# Designing a nanobody against the phosphocarrier protein HPr

The target is HPr from Eubacteriales, possibly a single domain of it: MTVRLQDPEGLHVRNAARIFAAAGDLNAKIRLCLGEKTARADHILELMAMEARAGDFIEIQACGEDAEQAVKTIAQILQK

The starting nanobody, numbered sequentially along its chain: QVQLQESGGGLVQAGGSLRLSCAASGSERNRYQEGWYRQAPGKEREFVAAIDSDGNTSYADSVKGRFTISRDNAKNTVYLQMNSLKPEDTAVYYCAVVLITLGVDFYWGQGTQVTVSS

All structures and binding effects described here are inferred by computation, not observed in experiments.

## 1. Ser58→Trp, Ile100→Val and Phe106→Tyr

The starting nanobody has no reliable placement on HPr, so its residues have no known partners. What comes of a bulkier side chain in CDR2 and two conservative edits in CDR3?

Together they are expected to reduce affinity, and the starting design stays. The variant cannot be placed reliably either, so contacts offer no explanation.

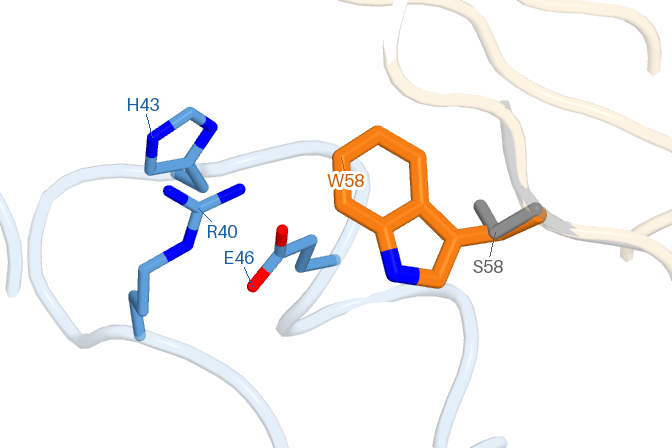
Ser58→Trp near the target's Arg40, His43 and Glu46, with the old binder laid onto the new pose and the old side chain gray, the new one orange and target residues blue. Only one of the repeated predictions is pictured each time, with dashes for its possible hydrogen bonds; only those that persist from model to model count as bonds in the text.

## 2. Arg29→Phe, Asp52→Asn and Asn56→Ser

These edits remove a positive charge from CDR1 and a negative one from CDR2, where they also shorten a polar side chain. How does the binder respond?

Predicted affinity is about the same. The binding mode remains uncertain, and the edits are dropped.

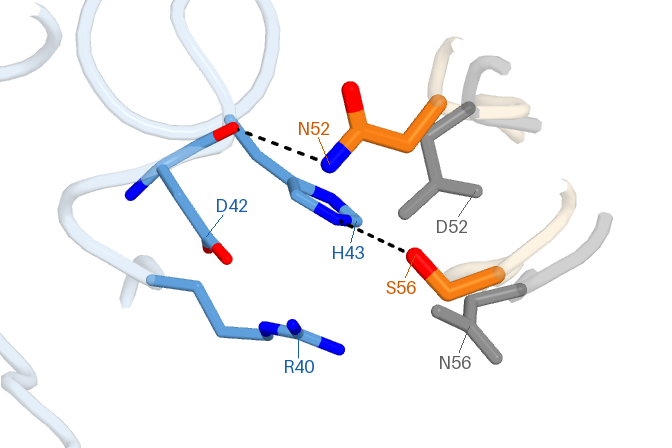
Asp52→Asn and Asn56→Ser with the target's Arg40, Asp42 and His43.

## 3. Asp52→Asn and Leu99→Val

What if the same CDR2 amide is paired with a smaller hydrophobic residue in CDR3?

No real change in affinity is expected. There is still no dependable pose, and the starting design is retained.

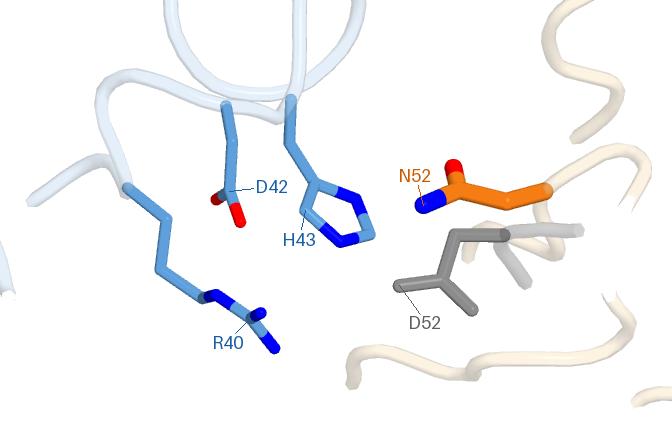
Asp52→Asn with the target's Arg40, Asp42 and His43.

## 4. Gly35→Arg and Phe106→Val

CDR1 gains a long, charged side chain, while CDR3 loses an aromatic ring. How does that trade fare?

The variant is expected to be a weaker binder and is discarded. Without a trustworthy pose, the cause is unknown.

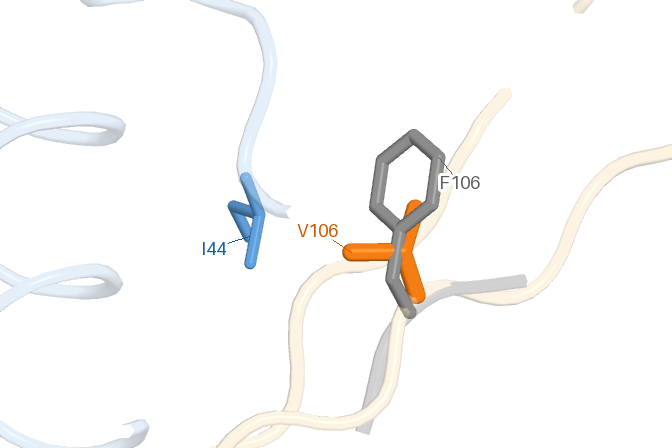
Phe106→Val near the target's Ile44, with the old binder laid onto the new pose.

## 5. Gln33→Glu, Asp54→Arg and Asn56→Ser

Here CDR1 acquires an acid, and CDR2 undergoes a charge reversal and a shortening, all at positions with no established contacts. What follows?

The edits are expected to enhance affinity, and all three enter the best design so far. A defined pose emerges: Glu33 hydrogen-bonds to the target's His43 and the backbone of Ile44 and Leu45, while resting against His43 and Leu45. Ser56 only grazes the target's Arg40 and His43, and Arg54 has no consistent partner. A carboxylate suits exposed backbone NH groups, making Glu33 the likeliest contributor, though it is not tested alone.

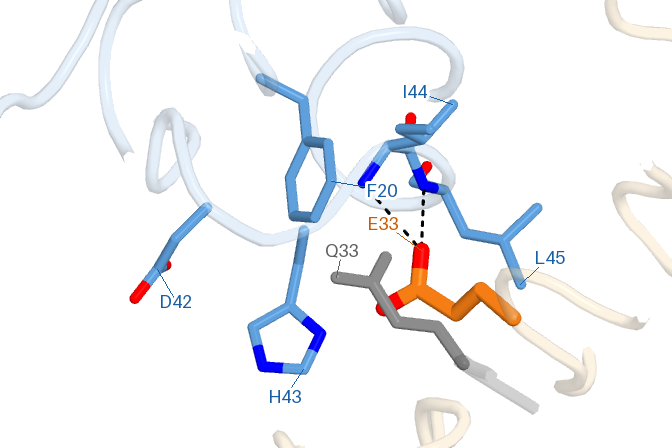
Gln33→Glu with the target's His43, Ile44 and Leu45.

## 6. Asp52→Asn and Thr57→Ile

In CDR2, Asp52 lies against the target's His43, and Thr57 brushes the target's Arg40 and His43. What does making both less polar do?

The result is expected to be a much stronger binder, and both edits are kept. Asn52 adds contact with the target's Phe20 and a hydrogen bond to the backbone of Asp42, while Ile57 stays peripheral. The binder's Arg54 and Val104 now reach the target's Phe20 and Val13, respectively, though Val98 leaves the target's Leu45.

An amide can donate a hydrogen bond and avoids placing one acid near another. Asn52 brought no predicted gain in trials 2 and 3, so any benefit probably depends on the other edits.

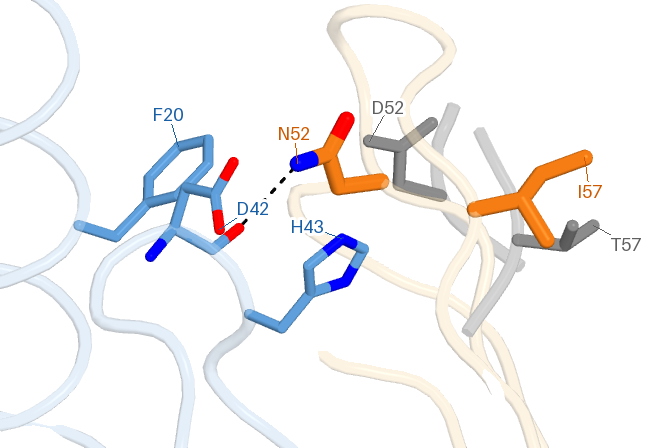
Asp52→Asn and Thr57→Ile with the target's Phe20, Asp42 and His43.

## 7. Glu33→Phe and Ser56→Tyr

Glu33 bonds to the target's His43 and neighboring backbone, and Ser56 now hydrogen-bonds to the target's Arg40 and His43. How do aromatic rings fare in their place?

A large reduction in affinity is expected, so neither edit stays. The nanobody docks differently, with Phe33 against the target's Ala17, Phe20, Ala21 and Ile44, and Tyr56 against the target's Phe20 and Asp42. This packing apparently cannot replace the lost hydrogen bonds.

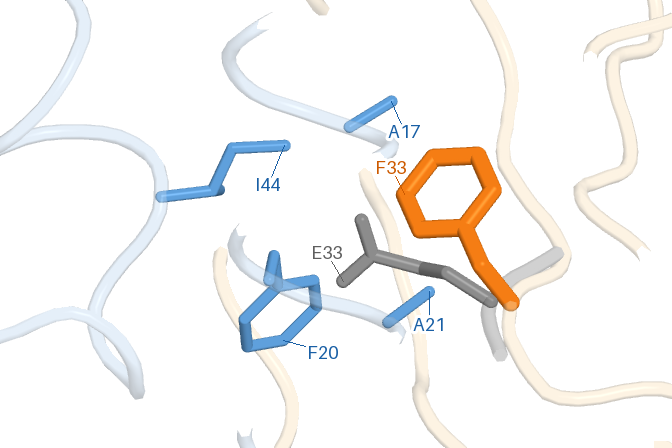
Glu33→Phe with the target's Ala17, Phe20, Ala21 and Ile44, the old binder laid onto the new pose.

## 8. Ala50→Val and Ile57→Leu

Ala50 in CDR2 sits against the target's Leu45, while Ile57 skims the target's Arg40 and His43. What is the effect of enlarging one and reshaping the other?

This is expected to be a far weaker binder, and it is set aside. Leu57 stays marginal, and Val50 adds contact with the target's His43. Although Glu33 and Val98 gain some packing, Glu33 loses its hydrogen bond to that histidine, and the framework's Phe47 leaves the target's Leu45. The extra bulk at position 50 may crowd its neighbors.

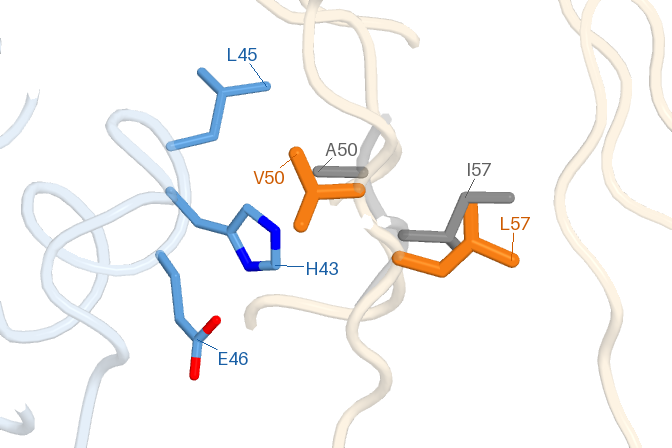
Ala50→Val and Ile57→Leu with the target's His43, Leu45 and Glu46.

## 9. Glu34→Asp, Ala50→His and Val98→Ile

Glu34 in CDR1 grazes the target's Leu45, Ala50 rests on it, and Val98 in CDR3 meets the target's Val13 and Ile44. How do a shorter acid and two larger residues affect binding?

They are expected to reduce affinity sharply and are dropped. No reliable pose remains. Crowding at position 50 would fit trial 8, but the edits cannot be separated.

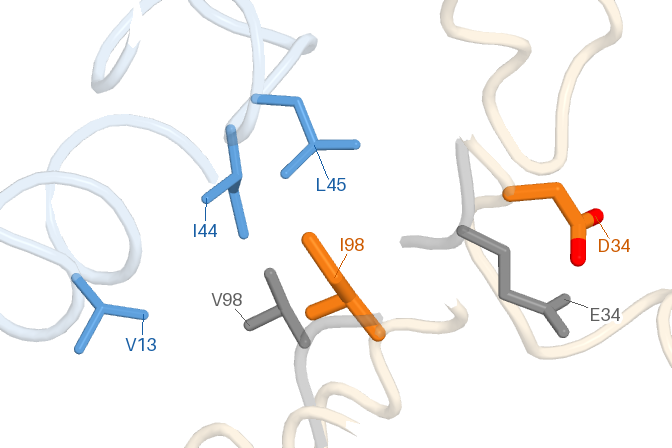
Val98→Ile and Glu34→Asp with the target's Val13, Ile44 and Leu45.

## 10. Glu33→Leu and Ala96→Pro

Glu33 bonds to the target's His43–Leu45 segment, and Ala96, at the base of CDR3, touches the target's Leu45. What happens with leucine and proline here?

The expectation is a much weaker binder, so the best design so far stands. The pose becomes uncertain. Leucine's side chain cannot hydrogen-bond, and proline may distort the strand entering CDR3.

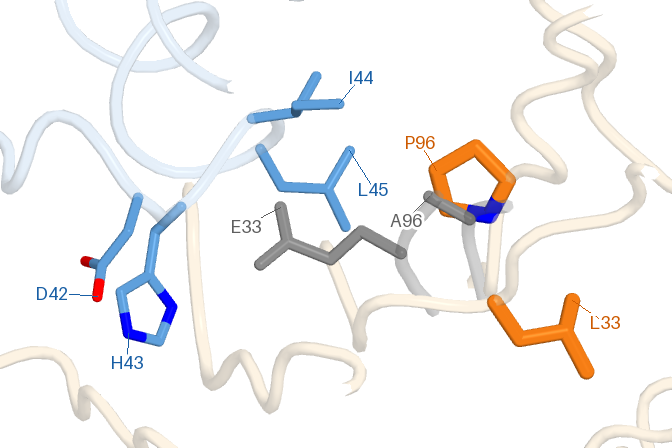
Glu33→Leu and Ala96→Pro with the target's His43, Ile44 and Leu45.

## 11. Asn52→Ser and Arg54→Tyr

Both CDR2 residues lean on the target's Phe20, and Asn52 also reaches the target's His43 and Asp42 backbone. What do a small hydroxyl and an aromatic ring bring?

They are expected to reduce affinity and are not kept. Both still touch the target's Phe20, but Ser52 loses the other contacts, probably because it is too short.

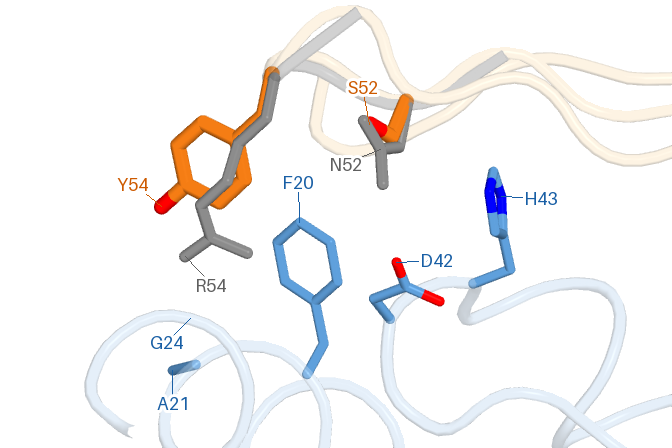
Asn52→Ser and Arg54→Tyr with the target's Phe20, Asp42 and His43.

## 12. Ser56→Ala and Ser58→Phe

In CDR2, Ser56 hydrogen-bonds to the target's Arg40 and His43, while Ser58 touches that histidine and bonds to the target's Glu46. How do nonpolar replacements compare?

Affinity is expected to fall steeply, and the serines stay. Ala56 only brushes the target's Asp42 and His43, and Phe58 covers the target's Arg40, His43 and Glu46 without hydrogen bonding. Contact with the target's Leu45 shifts from Ala50 to Val98. Covering polar groups while removing their partners is the likely cost.

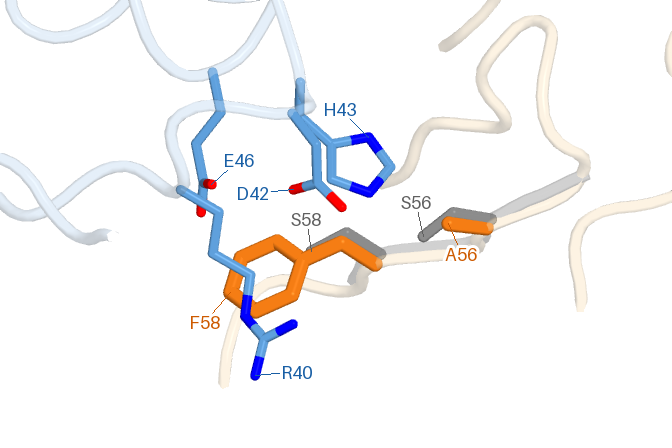
Ser58→Phe and Ser56→Ala with the target's Arg40, Asp42, His43 and Glu46.

## 13. Glu33→Gln, Gly35→Val and Phe106→Val

Near Glu33 and its hydrogen bonds, Gly35 grazes the target's Leu45. Phe106 in CDR3 spans the target's Val13, Leu45 and Met48. What comes of an amide and two valines?

This variant is expected to bind far more weakly and is discarded. It has no dependable pose, as with every other design carrying Gln33. The charge may matter, though either valine could also disrupt packing.

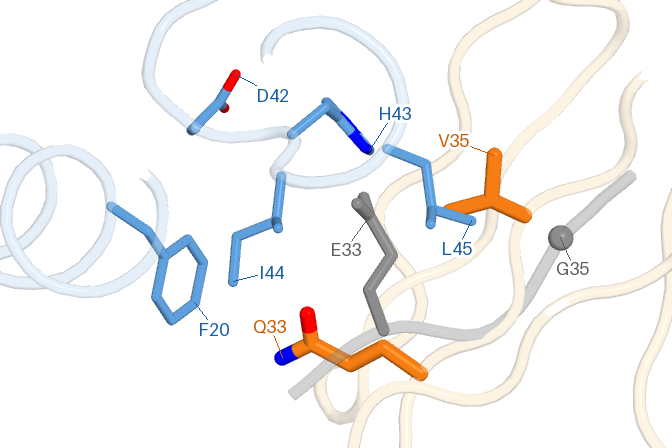
Glu33→Gln and Gly35→Val near the target's His43, Ile44 and Leu45, with the variant laid onto the earlier design's pose.

## 14. Glu33→Leu, Ala96→Gln and Phe106→Asn

All three original residues touch the target's Leu45, Glu33 also through a backbone hydrogen bond. What if the acid turns hydrophobic and the other two turn polar?

The edits are expected to reduce affinity greatly, and none is kept. The binder cannot be placed with confidence, plausibly because each new side chain mismatches the polarity of its surroundings.

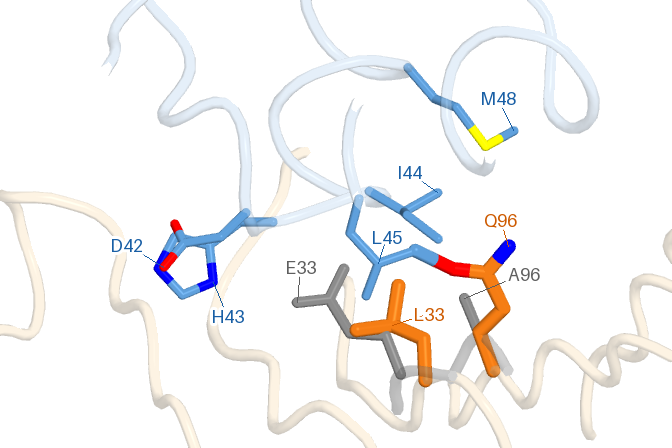
Glu33→Leu and Ala96→Gln with the target's His43, Ile44, Leu45 and Met48.

## 15. Glu33→Phe and Ser53→Asp

Glu33 holds the target's His43–Leu45 segment, while Ser53 in CDR2 lightly touches the target's Phe20. What does moving the negative charge from one loop to the other do?

A much weaker binder is expected, and the variant is dropped. Its pose is unreliable. Each replacement of Glu33 has disturbed the modelled binding mode, although always alongside other edits.

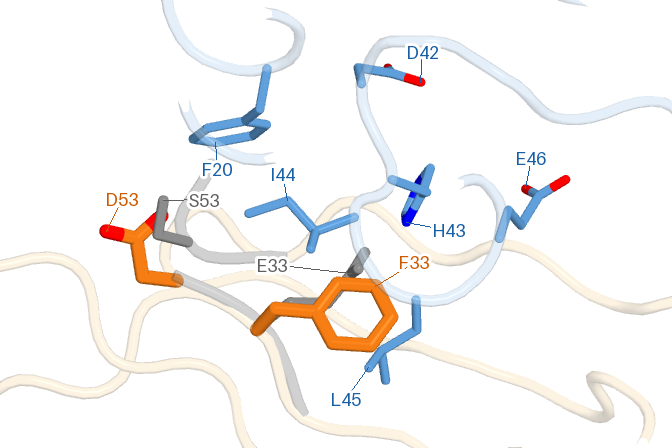
Glu33→Phe and Ser53→Asp near the target's Phe20, His43, Ile44 and Leu45, with the variant laid onto the earlier design's pose.

## 16. Tyr32→Leu and Gly103→Asp

Tyr32 in CDR1 lies against the target's Phe20 and Ile44, whereas Gly103 in CDR3 has no regular partner. How do a smaller hydrophobic residue and a new acid fare?

They are expected to enhance affinity, and both join the best design so far. Leu32 preserves the tyrosine's contacts, while Asp103 forms a salt bridge with the target's Arg14. That charge pair is a plausible source of the gain, though leucine may also fit better.

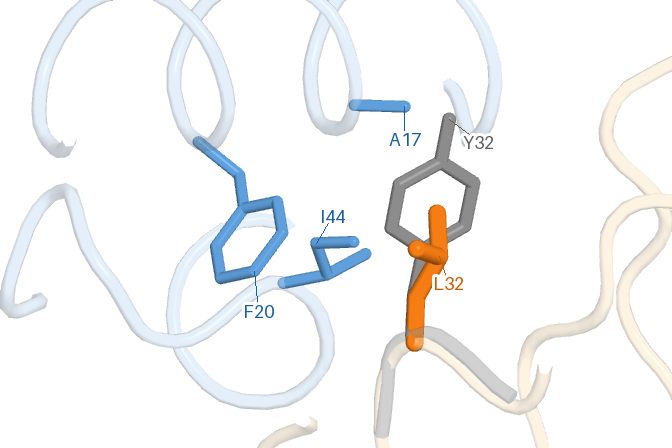
Tyr32→Leu with the target's Ala17, Phe20 and Ile44.

## 17. Ala50→Leu and Phe106→Val

Ala50 now just skims the target's His43 and Leu45, while Phe106 covers the target's Val13, Leu45 and Met48. What happens when bulk shifts from CDR3 to CDR2?

The variant is expected to be a weaker binder and is not adopted. Leu50 presses on the target's His43, Leu45 and Glu46, but Val106 hardly reaches the target's Val13 and Met48. Val98 gains the target's Leu45 as Phe47 loses it, Leu32 leaves the target's Phe20, and the framework's Arg45 loses its salt bridge to the target's Glu51. Valine seems too small for this patch, and Leu50 may displace its neighbors.

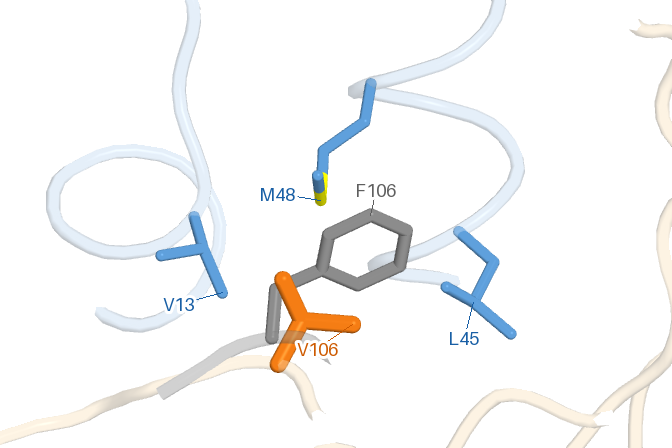
Phe106→Val with the target's Val13, Leu45 and Met48.

## 18. Asn52→Ser, Arg54→Lys and Ser58→Leu

These CDR2 residues hydrogen-bond, respectively, to the target's Asp42 backbone, Phe20 backbone and Glu46. How does the loop respond to changing all three?

Reduced affinity is expected, so the edits are dropped. Ser52 and Lys54 still touch the target's Phe20, and Leu58 lies across the target's Arg40, His43 and Glu46, but those hydrogen bonds vanish, probably explaining the decline. Leu32 also leaves the target's Phe20, while Glu33 gains contact with the target's Ile44.

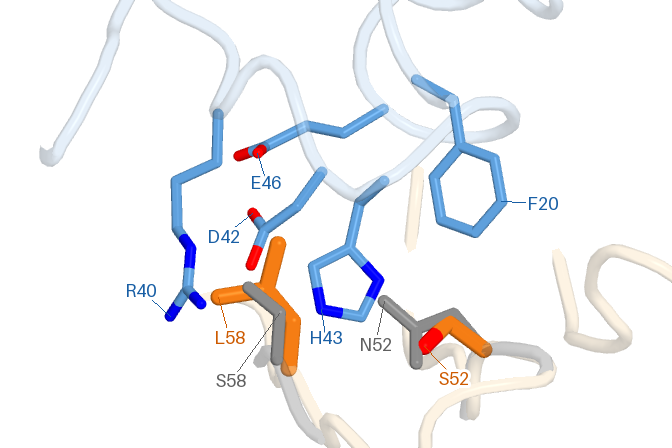
Ser58→Leu and Asn52→Ser with the target's Phe20, Arg40, Asp42, His43 and Glu46.

## 19. Thr101→Ser and Asp105→Gly

In CDR3, Thr101 makes no lasting contact and Asp105 brushes the target's Val13. What does trimming both do?

Affinity is expected to stay much the same, and the best design so far is retained. Both positions remain peripheral, which probably explains their tolerance. Val104 gains contact with the target's Arg14, while Arg45 loses its salt bridge to the target's Glu51.

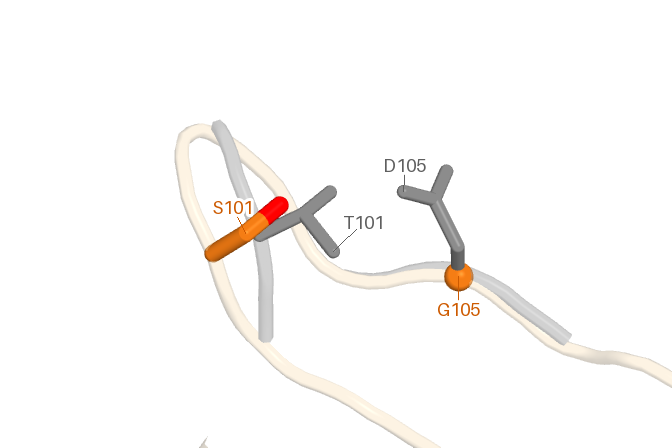
Asp105→Gly and Thr101→Ser, with no target residue close enough to be drawn.

## The best design and what HPr wants

The best design overall comes from trial 16: QVQLQESGGGLVQAGGSLRLSCAASGSERNRLEEGWYRQAPGKEREFVAAINSRGSISYADSVKGRFTISRDNAKNTVYLQMNSLKPEDTAVYYCAVVLITLDVDFYWGQGTQVTVSS

It carries Tyr32→Leu, Gln33→Glu, Asp52→Asn, Asp54→Arg, Asn56→Ser, Thr57→Ile and Gly103→Asp. It is expected to be a far stronger binder than the starting nanobody, with moderate confidence in the modelled interface.

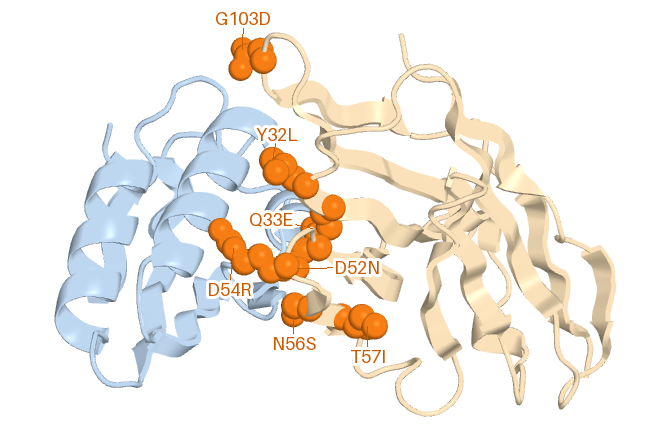
The whole final complex, with the target pale blue, the binder pale orange and side chains that differ from the start as orange spheres.

The predictions favor precise polar partners along the target's Arg40–Glu46 stretch. Glu33 meets the target's His43 and adjacent backbone, Asn52 reaches the target's Asp42 backbone, and Ser56 and Ser58 pair with the target's Arg40, His43 and Glu46. Arg54 adds a bond to the target's Phe20 backbone.

On the helices they favor hydrophobic cover: Leu32 on the target's Phe20 and Ile44, Val98 and Val104 around the target's Val13, and a large ring, Phe106, across the target's Val13, Leu45 and Met48. Ala96 and the framework's Tyr37 and Phe47 help enclose the target's Leu45. Complementary charges complete the interface, with the binder's Asp103, Glu44 and Arg45 facing the target's Arg14, Lys37 and Glu51, respectively.

Since edits always came in groups, individual roles remain inferences. With that caveat, the predictions argue against replacing Glu33, enlarging Ala50, shortening Asn52 or Phe106, and trading the hydrogen bonds of Ser56 and Ser58 for hydrophobic contact.